Student: The target is a SnoaL-like protein from Pseudomonadota: MRPLLVATGLALAGSAWAQSGKLPADAVDGFHAALKRKDTGAALSHLDRGLVVFEFGTMDATVEAYALSHLPSDIDMAAVSDWKLQARRLGGSGNERWVLSTYRVTGKLPNGREIDQVTLETAIVRRVGDSFRIVHLHWSSDKSDFQSWAQAQQQRPAP

The starting design is a 64-residue minibinder: VDELIKEFTAGLADTVMENGGKSPEEIKDLLREYHREVMKEYGKDPEFKRRAEELLDRYLKLFN

Backbone model:
Amino acid sequence: MRPLLVATGLALAGSAWAQSGKLPADAVDGFHAALKRKDTGAALSHLDRGLVVFEFGTMDATVEAYALSHLPSDIDMAAVSDWKLQARRLGGSGNERWVLSTYRVTGKLPNGREIDQVTLETAIVRRVGDSFRIVHLHWSSDKSDFQSWAQAQQQRPAP
Amino acid sequence: VDELIKEFTAGLADTVMENGGKSPEEIKDLLREYHREVMKEYGKDPEFKRRAEELLDRYLKLFN
């Protein structure tokens, strides 16, 4: 079977505008900034082809699965909340690095409920050319009400 | 048809991942262009055509 993916290579060469991910944390911070501004294209551009996401007790095993499942709800969550970095630890070596982050996440949901939680993030990033891309994300939080709201949004298509 | 749809979906994702700096309208145009190119080779299969159009619509909605 002829791979369809090869057919897109020529059209993709013009996408190299100045979104820096030169340090491991830049990829993570760029991803969050893109989610916050609802920029789906920029958010996906920080991800590696081998992406696996763990959140809410589920796994998105590919970037394609994530894009069509949790990415829209992660954008909705980011758009209604403020993520303040509280602590960060970097590690790993060579082309595969890890970025461990603790955020205080606050906001007001569309239903009027206020959110104030701690969210832990594991990010594994891989160097691709001059920048890093995220190959793994795992989130957990100390409270469940933001997660419950987000899961309800994902599971209930709007009439 | 299922394997071909998986490859088409991956191509849509690649298109977006490689063009993150462009506007939503530019990205949507690139997605439509990719779909047109794939349909030139595989568009005669009505099941693939239908499913590919459904996937394209889902991707276009990600950009509003």

Where do they meet?

Tutor: On a mostly helical patch. In binder helix 1, Thr9 and Ala13 rest against target Glu64, Asp14 forms a salt bridge with target Arg49, Val16 touches target Leu44, and Met17 lies among target Leu44, Asp48, Arg49 and Val63. In binder helix 3, Arg58 and Tyr59 meet target Leu68, while Leu62 and Phe63 meet target Thr40. All structures and outcomes here are computed and would need experimental confirmation.

Student: The first step is Tyr34Asn + Arg58Tyr. Only Arg58 has a steady partner, target Leu68. Does the binder gain or lose affinity?

Tutor: It is predicted to lose affinity, so the start remains the running best. The variant cannot be reliably placed, leaving the cause unclear.

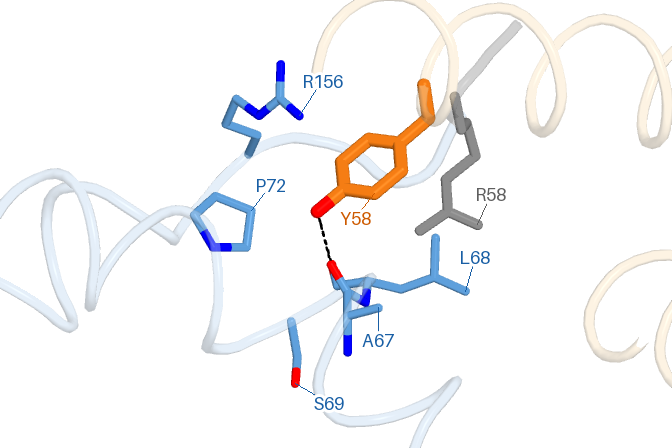
Arg58Tyr near target Leu68 and Pro72, with the old side chain gray, the new one orange and target residues blue. Here and below, any dashes link polar atoms that lie close in one sampled model; the text counts only contacts that most of the models share.

Student: Binder Glu3 has no stable target contact. How does Glu3Phe alter recognition?

Tutor: Predicted recognition is essentially unchanged, so the start stays. The ring finds no partner either.

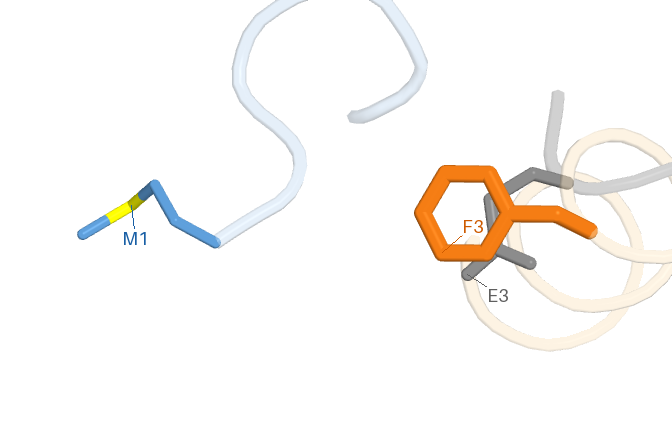
Glu3Phe with target Met1.

Student: Which way does affinity move with Glu7Ile + Ala13Asn? Only Ala13 contacts the target, at Glu64.

Tutor: Computed affinity stays about level, and neither is kept. Asn13 still meets target Glu64, while the binder shifts and its Met17 reaches target Leu47.

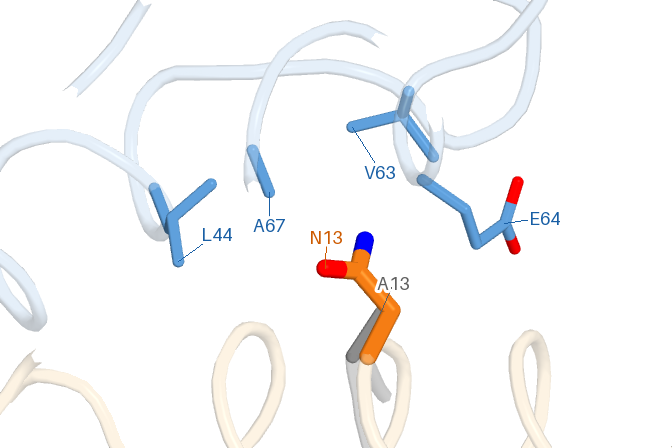
Ala13Asn near target Leu44 and Glu64.

Student: Binder loop residue Asn19 has no steady partner; Leu62 touches target Thr40 and hydrogen-bonds to it through the backbone. Does Asn19Asp + Leu62Phe gain or lose affinity?

Tutor: It loses predicted affinity and is dropped. No dependable arrangement emerges. The ring may fit poorly, but either substitution could be responsible.

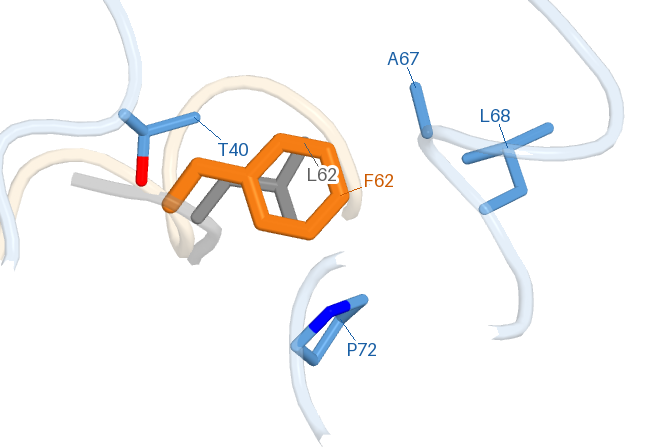
Leu62Phe near target Thr40 and Ala67.

Student: Binder Thr9 lies against target Glu64. What does Thr9Ser do to recognition?

Tutor: Modelled recognition improves greatly, making this the running best. Ser9 still touches target Glu64; binder Leu62 gains target Ala67, and Met17 loses target Arg49. Shedding a methyl group while keeping the hydroxyl may let the helices settle better.

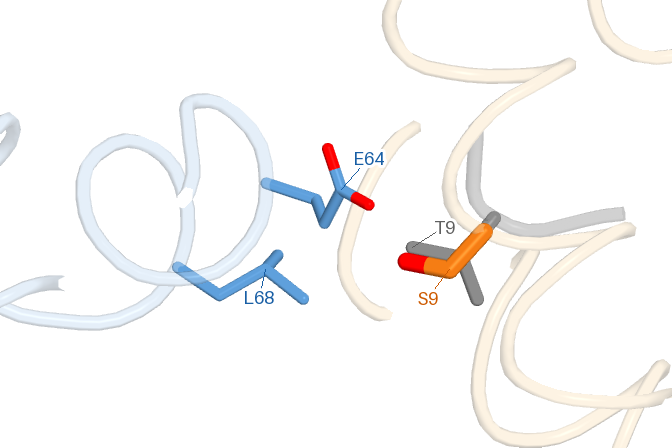
Thr9Ser beside target Glu64 and Leu68.

Student: Where does affinity go with Arg58Val, replacing the arginine against target Leu68?

Tutor: Sharply downward in the prediction, so arginine stays. Valine touches the same leucine, so contacts alone don't explain it. Arginine's reach or greater preference for helices may matter.

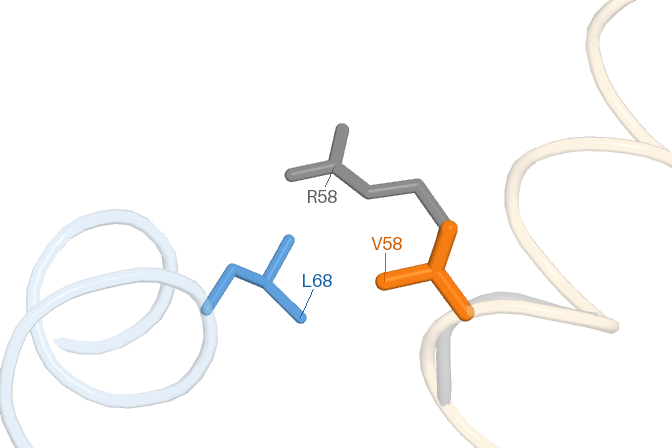
Arg58Val beside target Leu68, with the old binder overlaid on the new pose.

Student: Binder Val16 touches target Leu44, and Ile27, in helix 2, grazes target Gly41. Tell me whether Val16Ile + Ile27Asn gains or loses affinity.

Tutor: It gains predicted affinity, and both join the running best. Ile16 keeps target Leu44, Asn27 has no steady partner, and binder Met17 regains target Arg49. Isoleucine's extra carbon may improve hydrophobic packing, though its contribution isn't isolated.

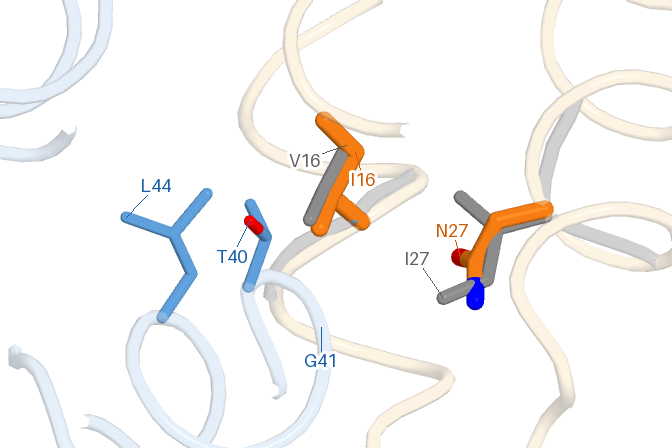
Val16Ile + Ile27Asn near target Gly41 and Leu44, with the old binder overlaid on the new pose.

Student: Binder Glu41, in helix 2, makes no lasting target contact. How does Glu41Trp affect recognition?

Tutor: Computed recognition hardly changes, and it isn't kept. Tryptophan finds no partner, and a new salt bridge between binder Glu18 and target Arg133 brings no evident benefit.

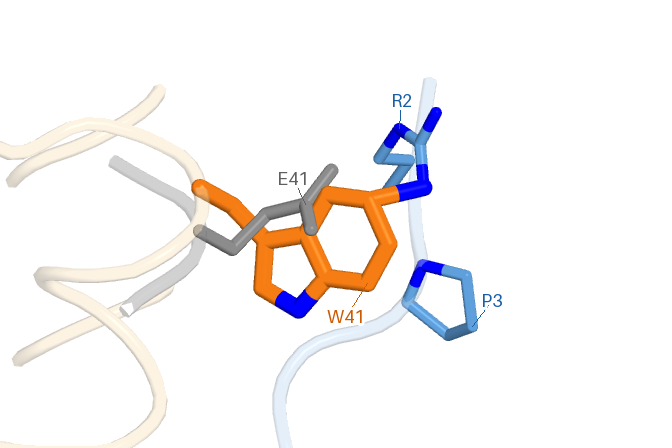
Glu41Trp with target Arg2 and Pro3.

Student: In the running best, Glu7 touches target Leu4 and Glu18 brushes target Ala11. Which direction does affinity take with Glu7Met + Glu18Phe?

Tutor: It is expected to stay about put, so both glutamates remain. The binder shifts, Met7 has no steady contact, and Phe18 leans on target Arg133. The loss and gain may cancel.

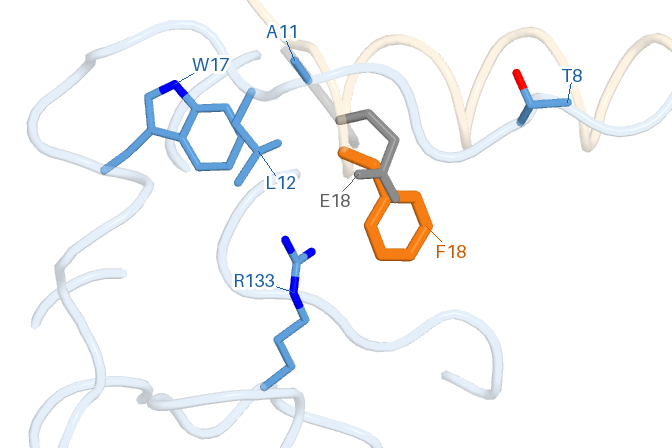
Glu18Phe near target Ala11 and Arg133.

Student: Does Glu41Met + Leu62Asn gain or lose affinity? Binder Glu41 is unengaged, while Leu62 touches target Thr40 and Ala67.

Tutor: The predicted loss is large, and the pair is discarded. Met41 stays unengaged. Asn62 keeps the backbone bond to target Thr40 and hydrogen-bonds to target Ala67's backbone, but loses the packing. Elsewhere, binder Ile16 and Phe63 reach target Gly41, and binder Ala10 loses a backbone bond to target Arg49. A polar bond probably cannot replace leucine's hydrophobic surface here.

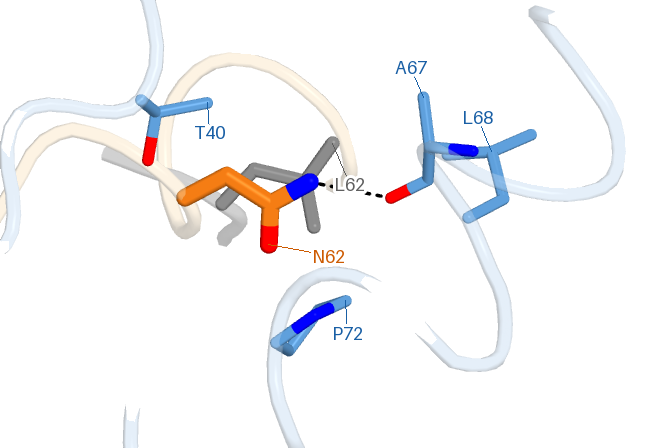
Leu62Asn near target Thr40 and Ala67.

Student: Binder loop residue Gly21 skims target Trp17, and Tyr59 meets target Leu68. How does Gly21Asn + Tyr59Phe alter recognition?

Tutor: Predicted recognition improves, giving a new running best. Asn21 has no stable contact, while Phe59 touches both target Glu64 and Leu68. Losing the hydroxyl may seat the ring better, although the loop substitution could also contribute.

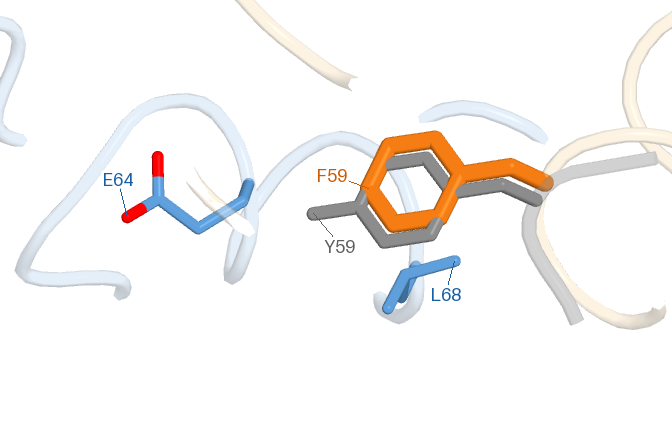
Tyr59Phe beside target Glu64 and Leu68.

Student: Which way does Ile16Val + Leu30Arg move affinity? Ile16 touches target Leu44; Leu30, in helix 2, has no steady target partner.

Tutor: Far downward, as modelled, so neither stays. Val16 retains its contact and Arg30 makes none, but the binder shifts and its Met17 trades target Leu44 for Leu47. A charge at position 30 might disturb the binder's own packing.

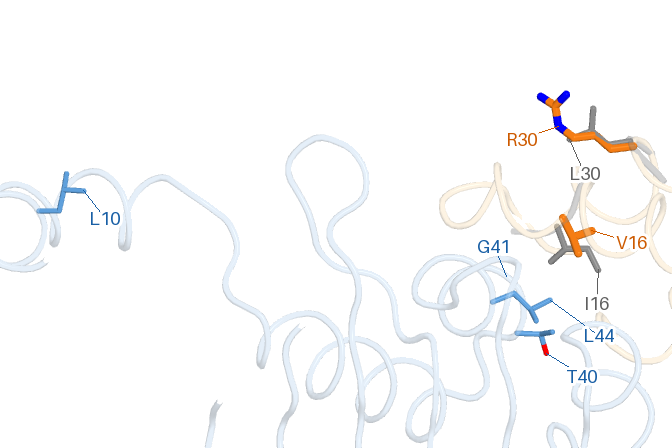
Ile16Val + Leu30Arg with target Thr40, Gly41 and Leu44.

Student: Neither Asn21 nor Glu41 of the binder engages the target. Does Asn21His + Glu41Val gain or lose affinity?

Tutor: Neither; predicted affinity is about the same, and the running best stands. The replacements also lack steady contacts, which probably explains it.

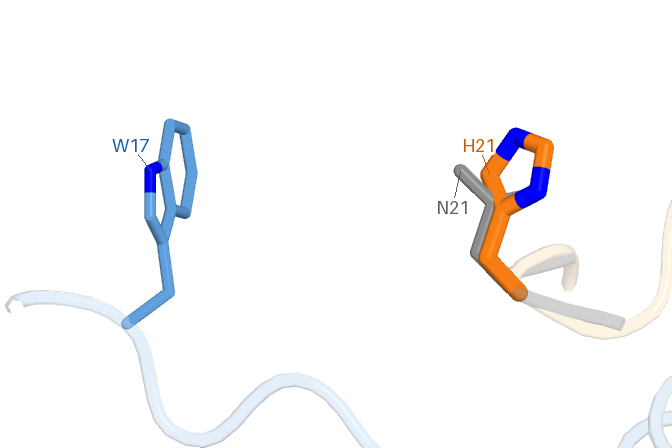
Asn21His with target Trp17.

Student: Binder Ser9 now only grazes target Glu64, and Ile16 meets target Leu44. What happens to recognition with Ser9Ile + Ile16Tyr?

Tutor: Computed recognition worsens greatly, and both are rejected. The binder has no trustworthy placement. Either larger side chain could crowd this face of helix 1.

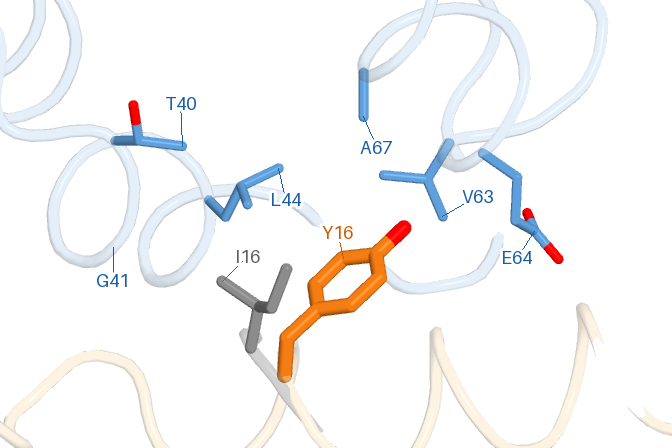
Ile16Tyr near target Gly41, Leu44 and Glu64.

Student: Where does affinity move with Glu7Trp + Leu62Val? Glu7 now lacks a partner; Leu62 touches target Ala67 and bonds to target Thr40.

Tutor: Steeply downward in the prediction, so neither is kept. Trp7 finds no partner, and Val62 keeps only the backbone bond. The binder shifts, and its Met17 loses target Leu44. Valine may be too short to reach target Ala67.

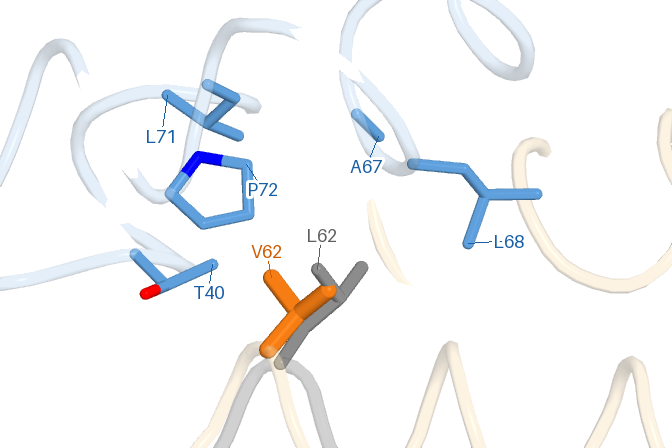
Leu62Val near target Thr40 and Ala67.

Student: Binder Asn19 is unengaged, and Phe63 rests on target Thr40. Does Asn19Leu + Phe63Ser gain or lose affinity?

Tutor: It loses much predicted affinity and is set aside. Ser63 has no steady contact, and binder Phe59 loses target Glu64. Binder Leu19, Asp14, Glu18 and Arg58 add contacts with target Leu12, Arg49, Arg133 and Leu68, respectively. Losing the ring plausibly outweighs those additions.

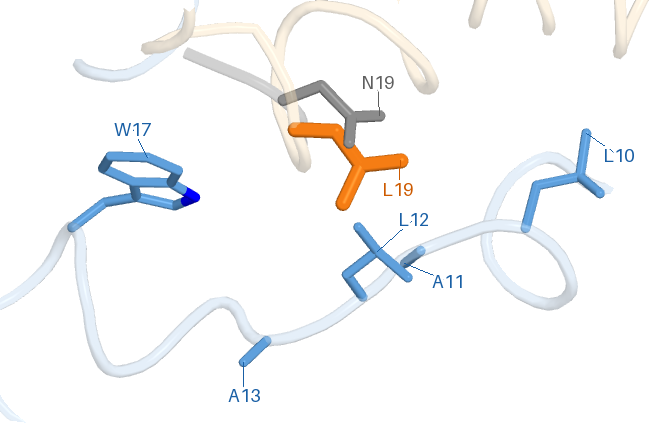
Asn19Leu near target Leu12 and Trp17.

Student: Binder Phe8 and Glu18, in helix 1, currently lack stable target contacts. How does Phe8Val + Glu18Ile alter recognition?

Tutor: Modelled recognition worsens, so the running best holds. Neither replacement engages, but the binder shifts and its Phe59 loses target Glu64. Perhaps Phe8 supports the binder's fold.

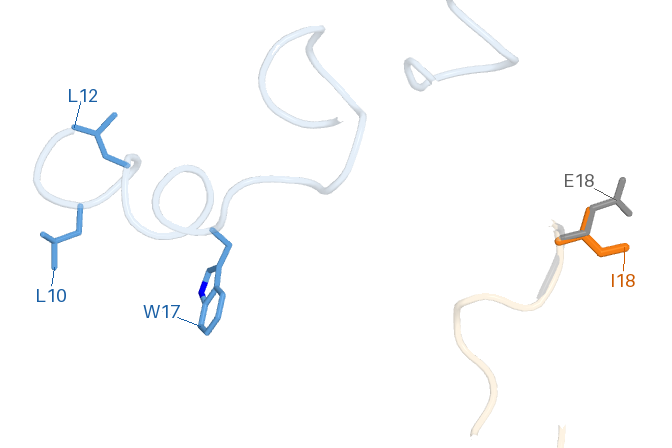
Glu18Ile with target Leu10, Leu12 and Trp17.

Student: Which direction does affinity move with Leu30Arg + Phe63Gln? Only Phe63 contacts the target, at Thr40.

Tutor: Predicted affinity falls a long way, and the pair is dropped. The binder shifts, Arg30 has no partner, and Gln63 merely brushes target Thr40. Lost aromatic packing, a disturbed fold or both could be responsible.

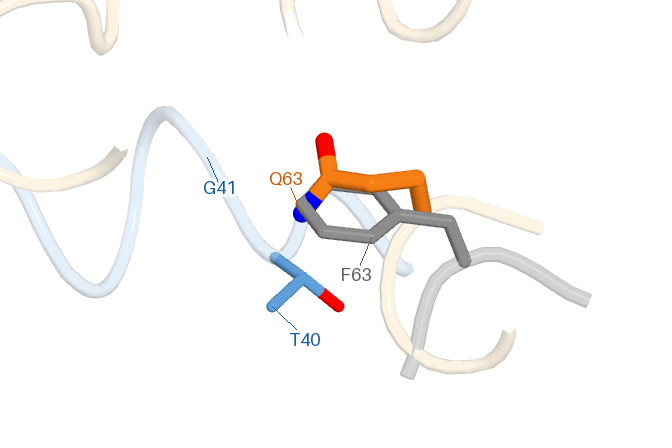
Phe63Gln beside target Thr40 and Gly41.

Student: Which design comes out best overall?

Tutor: The one carrying Thr9Ser + Val16Ile + Gly21Asn + Ile27Asn + Tyr59Phe. It is predicted to bind far better than the start, with a confidently modelled interface: VDELIKEFSAGLADTIMENGNKSPEENKDLLREYHREVMKEYGKDPEFKRRAEELLDRFLKLFN

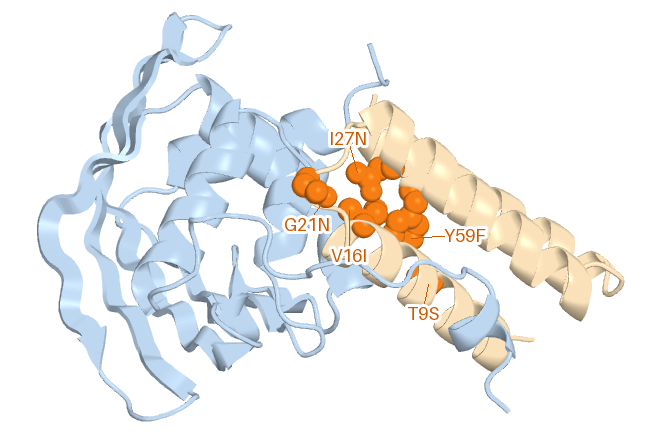
The final complex, with the target pale blue, the binder pale orange and side chains that differ from the start as orange spheres.

Student: What does this target want from a binder?

Tutor: The predictions favor closely fitting, mostly hydrophobic contacts from helices 1 and 3. On helix 1, small Ser9 near target Glu64 is the only improvement isolated to one substitution. The favored design also has medium-sized Ile16 on target Leu44, and Ala13 by target Glu64, where asparagine seems tolerated. Acidic Asp14 pairs with target Arg49, and flexible Met17 spans target Leu44, Asp48, Arg49 and Val63, though neither binder position is varied.

On helix 3, they favor long Arg58 on target Leu68, aromatic Phe59 across target Glu64 and Leu68, Leu62 reaching target Ala67, and Phe63 on target Thr40. They argue against valine at binder position 58. Less certainly, because the substitutions come paired, they disfavor bulky residues at 9 and 16, arginine at 30, a shorter, polar or aromatic residue at 62, and a polar residue at 63. Adding hydrophobic groups away from this face brings no predicted gain.